# Fitting a nanobody to a charged helical face of a DUF3293 protein

A surface rich in lysine and glutamate is awkward to bind, because a partner must compensate for the water it strips from each charge. This site on the DUF3293 domain-containing protein from Nitrosomonadales mixed such charges with hydrophobic residues, mostly on helices.

Target sequence: MITSPLLESYESADYHVDASPSFILKIGIHSPELESIYKTSHKHTAAFITAFNPCSQELSNQENKDRNHKLENLIESLHVDYIHGEGKCGHEDWDGEESFLIFGISEKKASEIGKEFKQNAIVWCDKDAIPQLLLLK

Starting nanobody (VHH) sequence: EVQLVESGGGLVQPGGSLRLSCTASGMIGSYNIMGWYRQAPGNQRELAATITTTGLTEYADSVKGRFTISRDKNTVYLQMNSLKPEDTAVYYCHLENFLNLAVDDEYWGQGTQVTVSS

Computed backbone of the complex, before any changes:
């Protein structure tokens, strides 16, 4: 079950994308940078997904890295383009959750990948390039 | 180009058990999700149970503790114990393929009737 403070944390977070130049996705705010990538890549969707901290239960750093290696291997086996990223609390200076921005994926497929890695939510971006929080529970 | 072959339905008394099986063939991704959905007369089709190729399962609340899903490669099994009249439905095998991530790529079996009646 997703609590109200946890939902607020997801909605206020910074979703860093390690592009060149790097940029930040914010829930509900249009991303000109993502829109530009859509135009040059001819993709129309993106999903920001992590395997860190399944069900929002803190794991060790090594366990989280191992889980993300499995997520990255899955993404690569599916032959889709992706960019590394990181979700961070917007006001704190501490390590966030290493993540992947995956392009050209349907909302349903992105949701199923998030569920495979026991995530409470993912960030979904349709063709309007306005990130939205997609609850998986 | 994916075919789903189901078996195992039938008539059983309340408290009884049935085991469904479904074998998928064709162009199936190394990662996929298989399972069963069910549809009682007059109702919408609803999830009963799913299992991914990595073994992650999901069950509807109404069947937890009574149904067990398992799989061996592209064959999925649903062990249904402690059956109740409300479990009466057509059970459809389902596969969600992951060969094309941009679109829904799912397949349905023809369905098998499960009837729980005294």
């Amino acid at each position: 079950m997703i609590t109200s403070p946890l939902l607020e944390s997801y909605e206020s977070a910074d979703y860093h994308v390690d592009a060149s130049p790097s940029f930040i996705l914010k829930i509900g705010i249009h991303s000109p940078e993502l829109e530009s990538i859509y135009k040059t890549s001819h993709k129309h969707t993106a999903a920001f997904i992590t395997a860190f901290n399944p069900c929002s239960q803190e794991l060790s750093n090594q366990e989280n890295k191992d889980r993300n290696h499995k997520l990255e291997n899955l993404i690569e086996s599916l032959h889709v383009d992706y960019i590394h990223g990181e979700g961070k609390c917007g006001h704190e200076d501490w390590d966030g959750e290493e993540s992947f921005l995956i392009f050209g994926i349907s909302e349903k497929k992105a949701s199923e990948i998030g569920k495979e890695f026991k995530q409470n939510a993912i960030v979904w971006c349709d063709k309007d390039a306005i990130p939205q929080l997609l609850l998986l529970k | 180009e994916v075919q789903l072959v189901e078996s195992g339905g039938g008539l059983v008394q309340p408290g009884g058990s049935l085991r469904l099986s479904c074998t998928a063939s064709g162009m199936i991704g190394s990662y996929n999700i298989m399972g069963w959905y069910r549809q009682a007369p007059g109702n919408q089709r609803e999830l009963a149970a799913t299992i991914t190729t990595t073994g992650l399962t999901e069950y509807a609340d109404s069947v937890k503790g009574r149904f067990t899903i398992s799989r061996d490669k592209n064959t999925v099994y649903l062990q249904m114990n402690s059956l109740k009249p409300e479990d009466t439905a057509v059970y459809y095998c389902h596969l969600e393929n992951f060969l094309n991530l941009a679109v829904d790529d799912e397949y349905w079996g023809q369905g098998t009737q499960v009837t729980v009646s005294s």

All structures and binding effects described here were computed, not measured. Numbering is sequential along each chain and follows no antibody scheme. Each variant made one swap in the template, the best nanobody so far, and only improvements were carried forward.

## 1. T52Y

Thr52, in CDR2, hydrogen-bonded to target Glu116. A swap to tyrosine was predicted to improve binding and entered the template. The ring lay against target Glu112 and Glu116, and this broader contact probably outweighed the loss of the threonine's bond and of one between binder Leu101 and target Ser106.

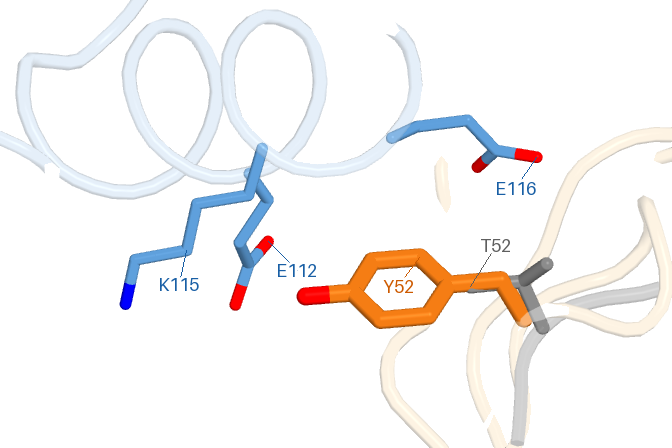
T52Y, with the old side chain in gray, the new one in orange, and target Glu112, Lys115 and Glu116 in blue. The close-ups each come from a single predicted structure, whose polar contacts are dashed; some don't hold up in repeat predictions, and the text doesn't count them.

## 2. N100S

Serine replaced Asn100 of CDR3, whose backbone hydrogen-bonded to target Lys109. Computed binding went down. The bond survived, but binder Glu96 no longer rested against Lys109, suggesting that asparagine helped shape the loop.

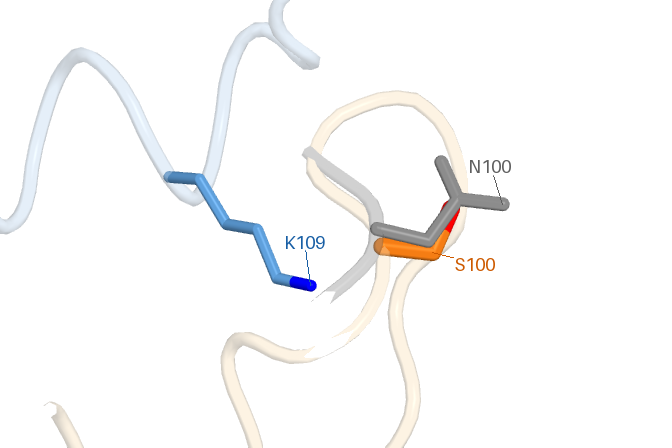
N100S beside target Lys109.

## 3. S30M

Ser30, in CDR1, only grazed target Ser77. Methionine here was predicted to be highly deleterious, and the nanobody could not be placed reliably. The longer side chain may have lacked room, though so faint a contact explained little.

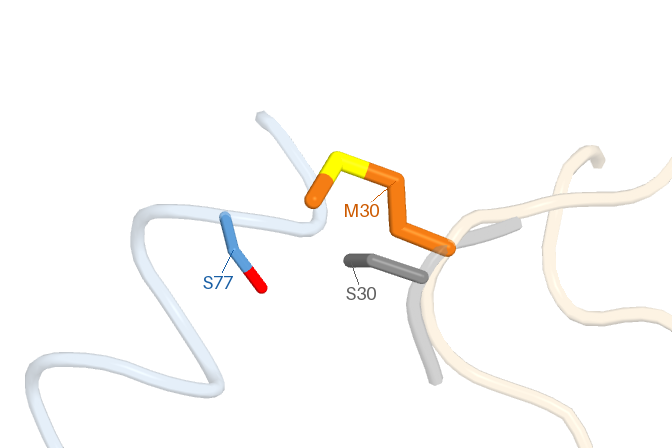
S30M beside target Ser77.

## 4. L101G

Leu101 of CDR3 nestled among target Leu78, Val80 and Ile105 and shared a backbone-to-backbone hydrogen bond with target Ser106. With glycine, computed binding fell sharply, and no trustworthy complex emerged. Removing the side chain probably uncovered the hydrophobic patch and loosened the loop.

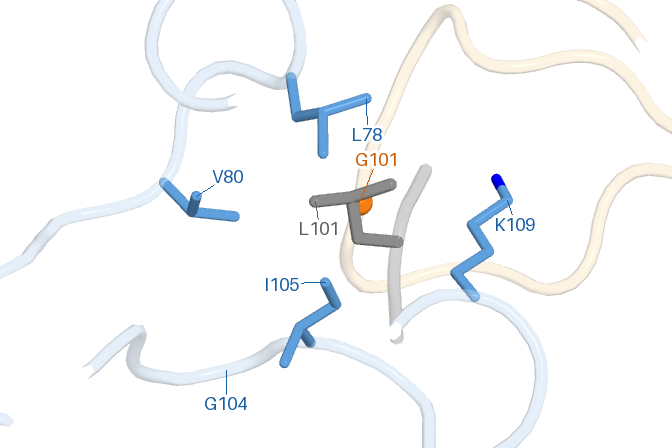
L101G with target Leu78, Val80, Gly104, Ile105 and Lys109.

## 5. N97D

Asn97 of CDR3 hydrogen-bonded to target Lys109 through its backbone. Aspartate, similar in shape but negative, was inferior by the score. The bond remained, and binder Asp105 even gained a salt bridge to Lys109, so the contacts did not explain the decline.

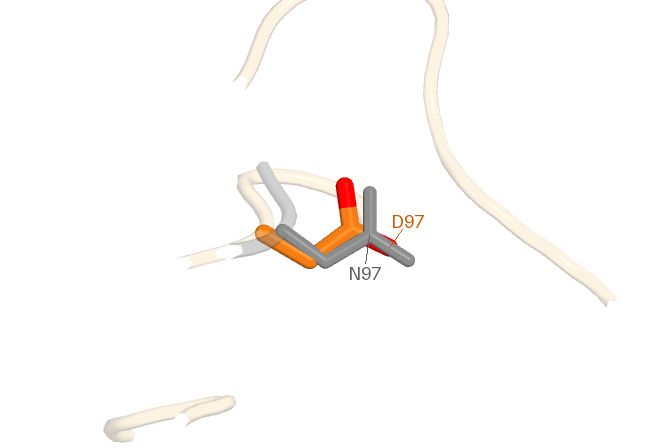
N97D, with no target residue near enough to draw.

## 6. Y31T

Tyr31 of CDR1 lay against target Leu74 and Glu116 and hydrogen-bonded to the latter. The swap to threonine was predicted to be neutral, so the template kept tyrosine. Thr31 touched target Leu78 instead. Binder Thr53 gained hydrogen bonds to target Glu116 and binder Tyr52 reached target Lys115, while binder Asn100 lost its bond to target Lys109. These gains and losses apparently cancelled.

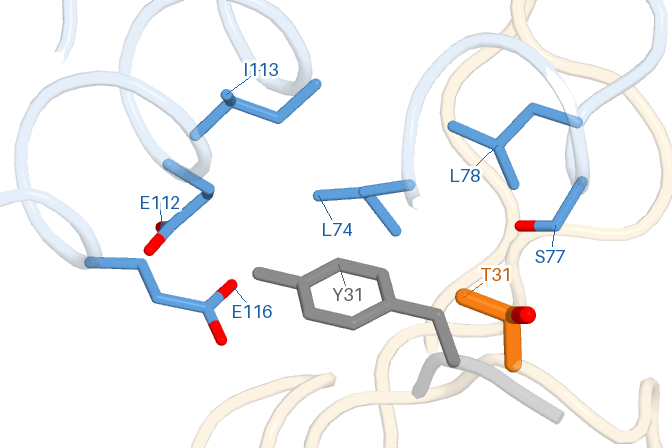
Y31T with target residues including Leu74, Leu78 and Glu116.

## 7. D105N

Asp105 of CDR3, which just brushed target Lys109, became uncharged asparagine. This was predicted to impair binding severely, leaving no dependable placement. Attraction to the lysine may have mattered, since charges act beyond direct contact.

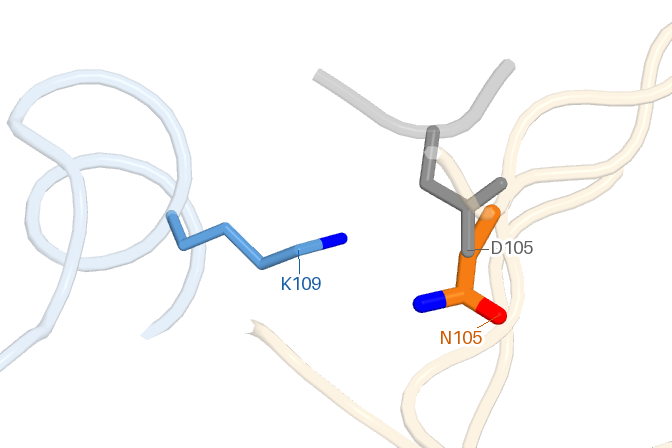
D105N beside target Lys109.

## 8. F98Y

Phe98 of CDR3 rested on target Lys109 and Glu112. Adding a hydroxyl was predicted to be harmless but no improvement, and phenylalanine stayed. Tyr98 touched target Leu78 and Lys109 and hydrogen-bonded to Glu112. The new bond perhaps only repaid the cost of taking the hydroxyl out of water.

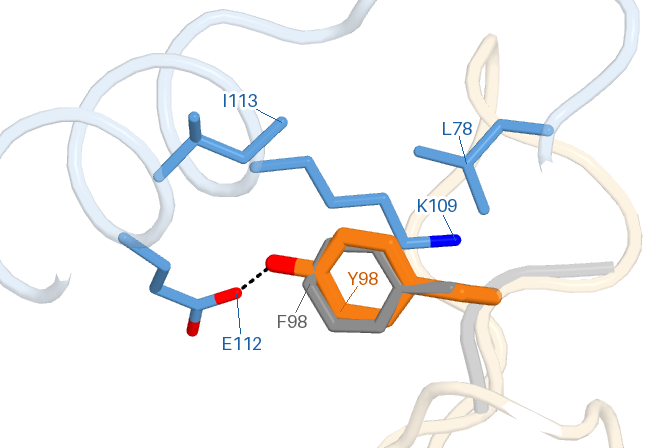
F98Y with target Leu78, Lys109, Glu112 and Ile113.

## 9. Y52Q

Glutamine replaced binder Tyr52, whose ring covered target Glu112 and Glu116. The variant was far inferior by the score and had no credible bound arrangement. A flexible amide probably offered neither the broad face of tyrosine nor the compact hydrogen bond of the original threonine.

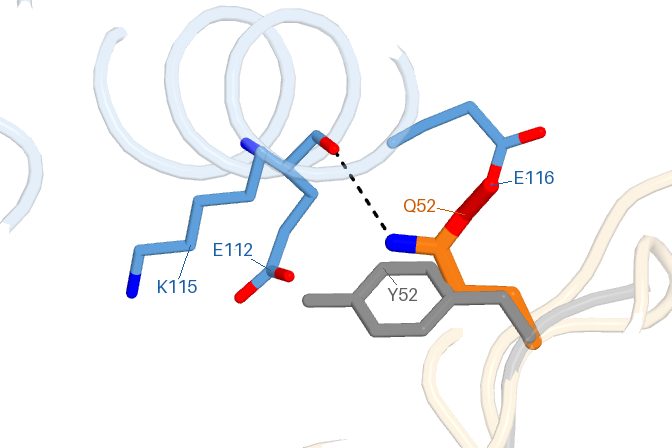
Y52Q with target Glu112, Lys115 and Glu116.

## 10. E106D

Glu106 of CDR3 formed a salt bridge with target Lys108. Shortening it to aspartate left computed binding about level, and the swap was not adopted. The bridge persisted, presumably because the flexible lysine could reach either acid.

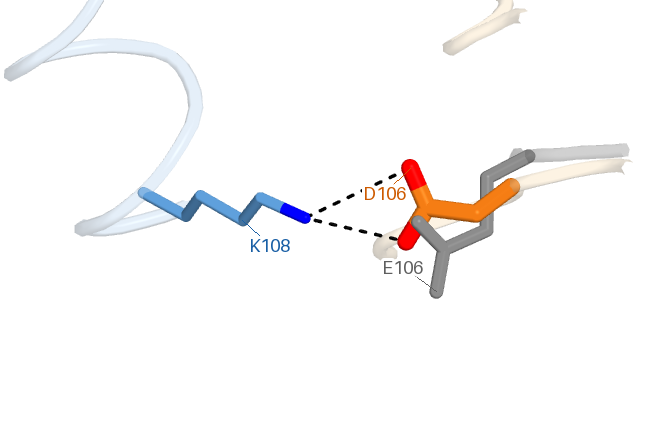
E106D beside target Lys108.

## 11. L56H

Leu56 of CDR2 made only glancing contact with target Lys115, Glu116 and Lys118. Histidine was predicted to be beneficial and joined Tyr52 in the template. It hydrogen-bonded to the backbone of Lys115 and leaned on Glu116, while binder Tyr52 gained a bond to the backbone of target Glu112. A polar ring likely suited these charged surroundings better than a hydrocarbon.

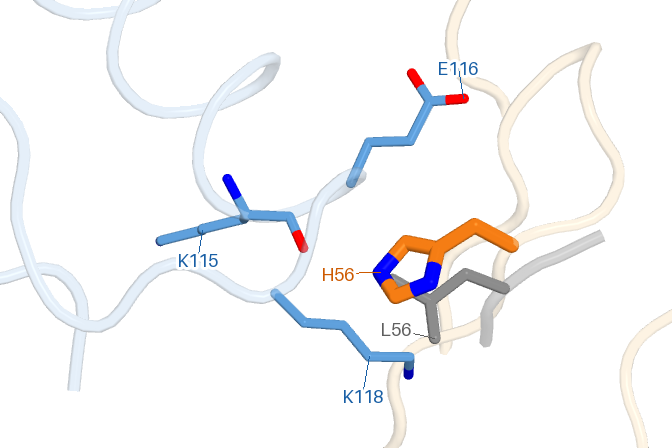
L56H with target Lys115, Glu116 and Lys118.

## 12. Y31I

Binder Tyr31 now touched target Leu74, Leu78 and Glu116, still hydrogen-bonding to the glutamate. Isoleucine sent computed binding steeply down. Only the Leu78 contact remained, as with threonine, but no compensating bonds appeared elsewhere. That may explain the different outcomes, although the templates also differed.

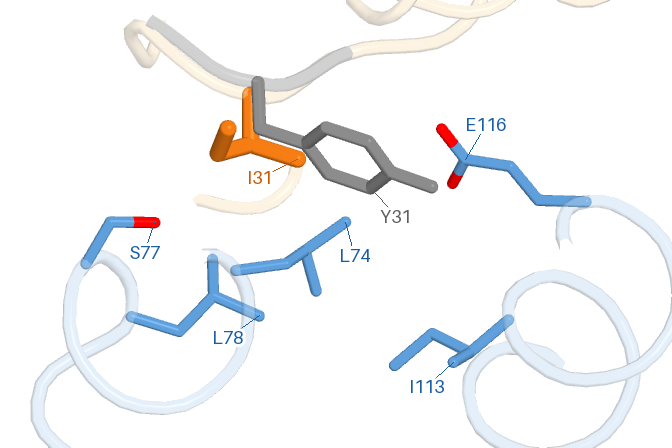
Y31I with target residues including Leu74, Leu78 and Glu116.

## 13. F98R

In this template, binder Phe98 lay against target Lys109. Arginine was predicted to be very harmful, and the model gave no reliable complex. Since tyrosine had been tolerated, the likely causes were the missing aromatic ring and a positive charge beside the lysine.

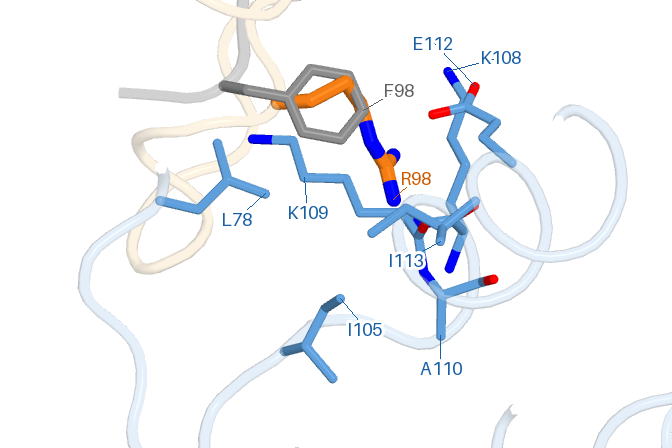
F98R laid onto the earlier design's pose, with target residues including Leu78, Lys108, Lys109 and Glu112.

## 14. N100W

Binder Asn100, with its backbone bond to target Lys109, was swapped for tryptophan. Computed binding dropped greatly, and the nanobody's position became uncertain. With both smaller and larger replacements faring worse, the loop may have depended on asparagine's particular geometry.

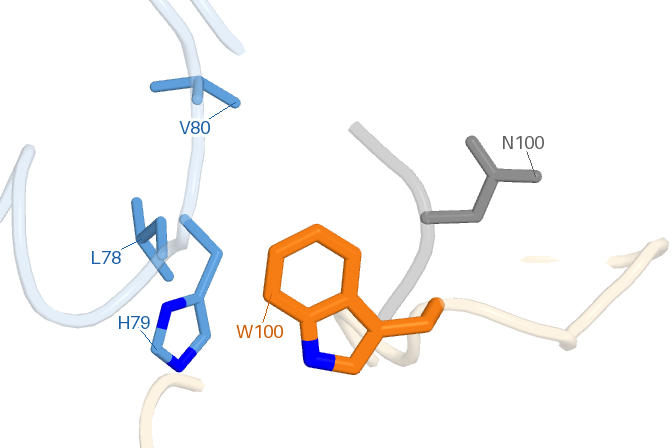
N100W laid onto the earlier design's pose, with target Leu78, His79 and Val80.

## 15. I33V

Ile33 of CDR1 pressed against target Glu112. Valine, just one carbon smaller, was predicted to be strongly deleterious. It made no stable target contact. Binder Tyr52 also stopped lying against Glu112, and its hydrogen bond moved from that residue's backbone to its side chain. Isoleucine probably helped position the ring as well as touching the target.

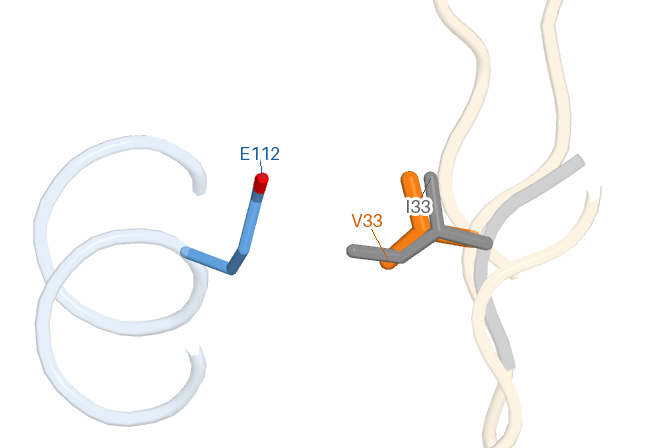
I33V beside target Glu112.

## 16. T54Y

Thr54 of CDR2 touched and hydrogen-bonded to target Glu116. The tyrosine variant was far superior by the score and became the template. Its ring spread across target Lys70, Leu74, Glu116 and Phe117, while the backbones of binder Tyr54, Gly55 and His56 bonded to Glu116.

Binder Tyr52 gained contact with target Lys115 but lost its bond to the backbone of target Glu112. Binder Tyr31 and Glu96 lost packing against target Leu78 and Lys108, respectively. The wider coverage and the backbone cradle around the carboxylate likely outweighed these losses.

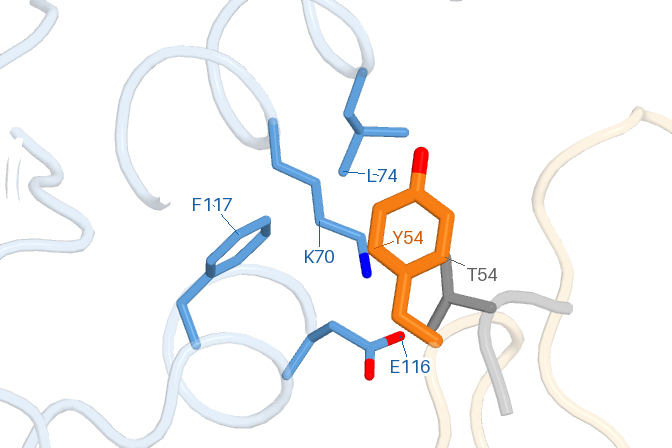
T54Y with target Lys70, Leu74, Glu116 and Phe117.

## 17. E58R

Glu58 of CDR2 formed a salt bridge with target Lys115. Reversing its charge with arginine was predicted to impair binding greatly. Arg58 scarcely reached the lysine, binder His56 stopped packing against it, and binder Tyr31 and Gly55 lost hydrogen bonds to target Glu116. Repulsion probably unsettled the neighboring contacts.

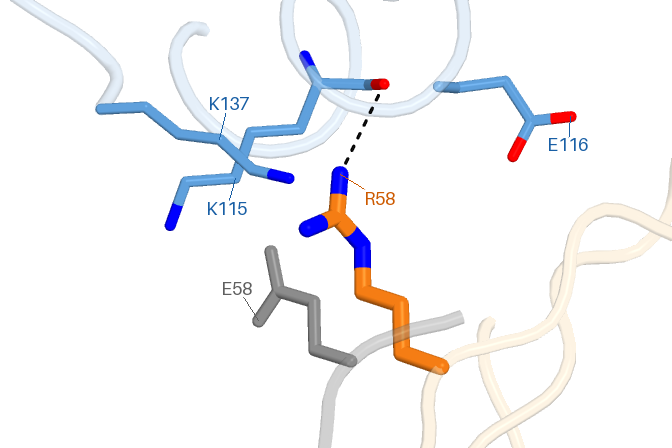
E58R with target Lys115, Glu116 and Lys137.

## What this target wants from a binder

The best design carried T52Y+T54Y+L56H. Its predicted binding was far better than that of the starting nanobody, and its interface was modelled with confidence.

Final sequence: EVQLVESGGGLVQPGGSLRLSCTASGMIGSYNIMGWYRQAPGNQRELAATIYTYGHTEYADSVKGRFTISRDKNTVYLQMNSLKPEDTAVYYCHLENFLNLAVDDEYWGQGTQVTVSS

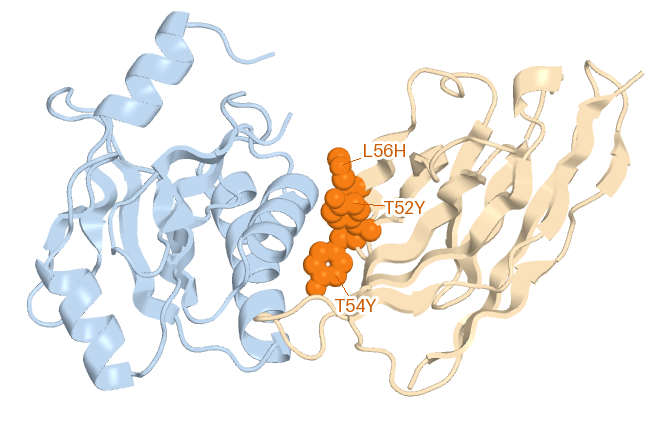
The final complex, with the target in pale blue, the binder in pale orange, and the side chains of T52Y+T54Y+L56H as orange spheres.

In CDR2, the predictions favor rings around target Glu116: tyrosine at binder positions 52 and 54 and histidine at 56, with the loop's backbone supplying hydrogen bonds. In CDR1 they favor isoleucine at 33 and tyrosine at 31, where threonine was tolerated on an earlier template.

In CDR3, they favor leucine at 101 for the target's hydrophobic patch, an aromatic ring at 98, and asparagines at 97 and 100, whose backbones engage target Lys109. Acids are preferred at binder positions 58 and 105, near target Lys115 and Lys109, and either acid at 106 can pair with target Lys108.

The predictions argue against positive charge at binder positions 58 and 98, bulky replacements at 30 and 100, and trimming the hydrophobic side chains at 33 and 101. They also warn that a residue making little contact, such as binder Ser30 or Asp105, is not necessarily free to change.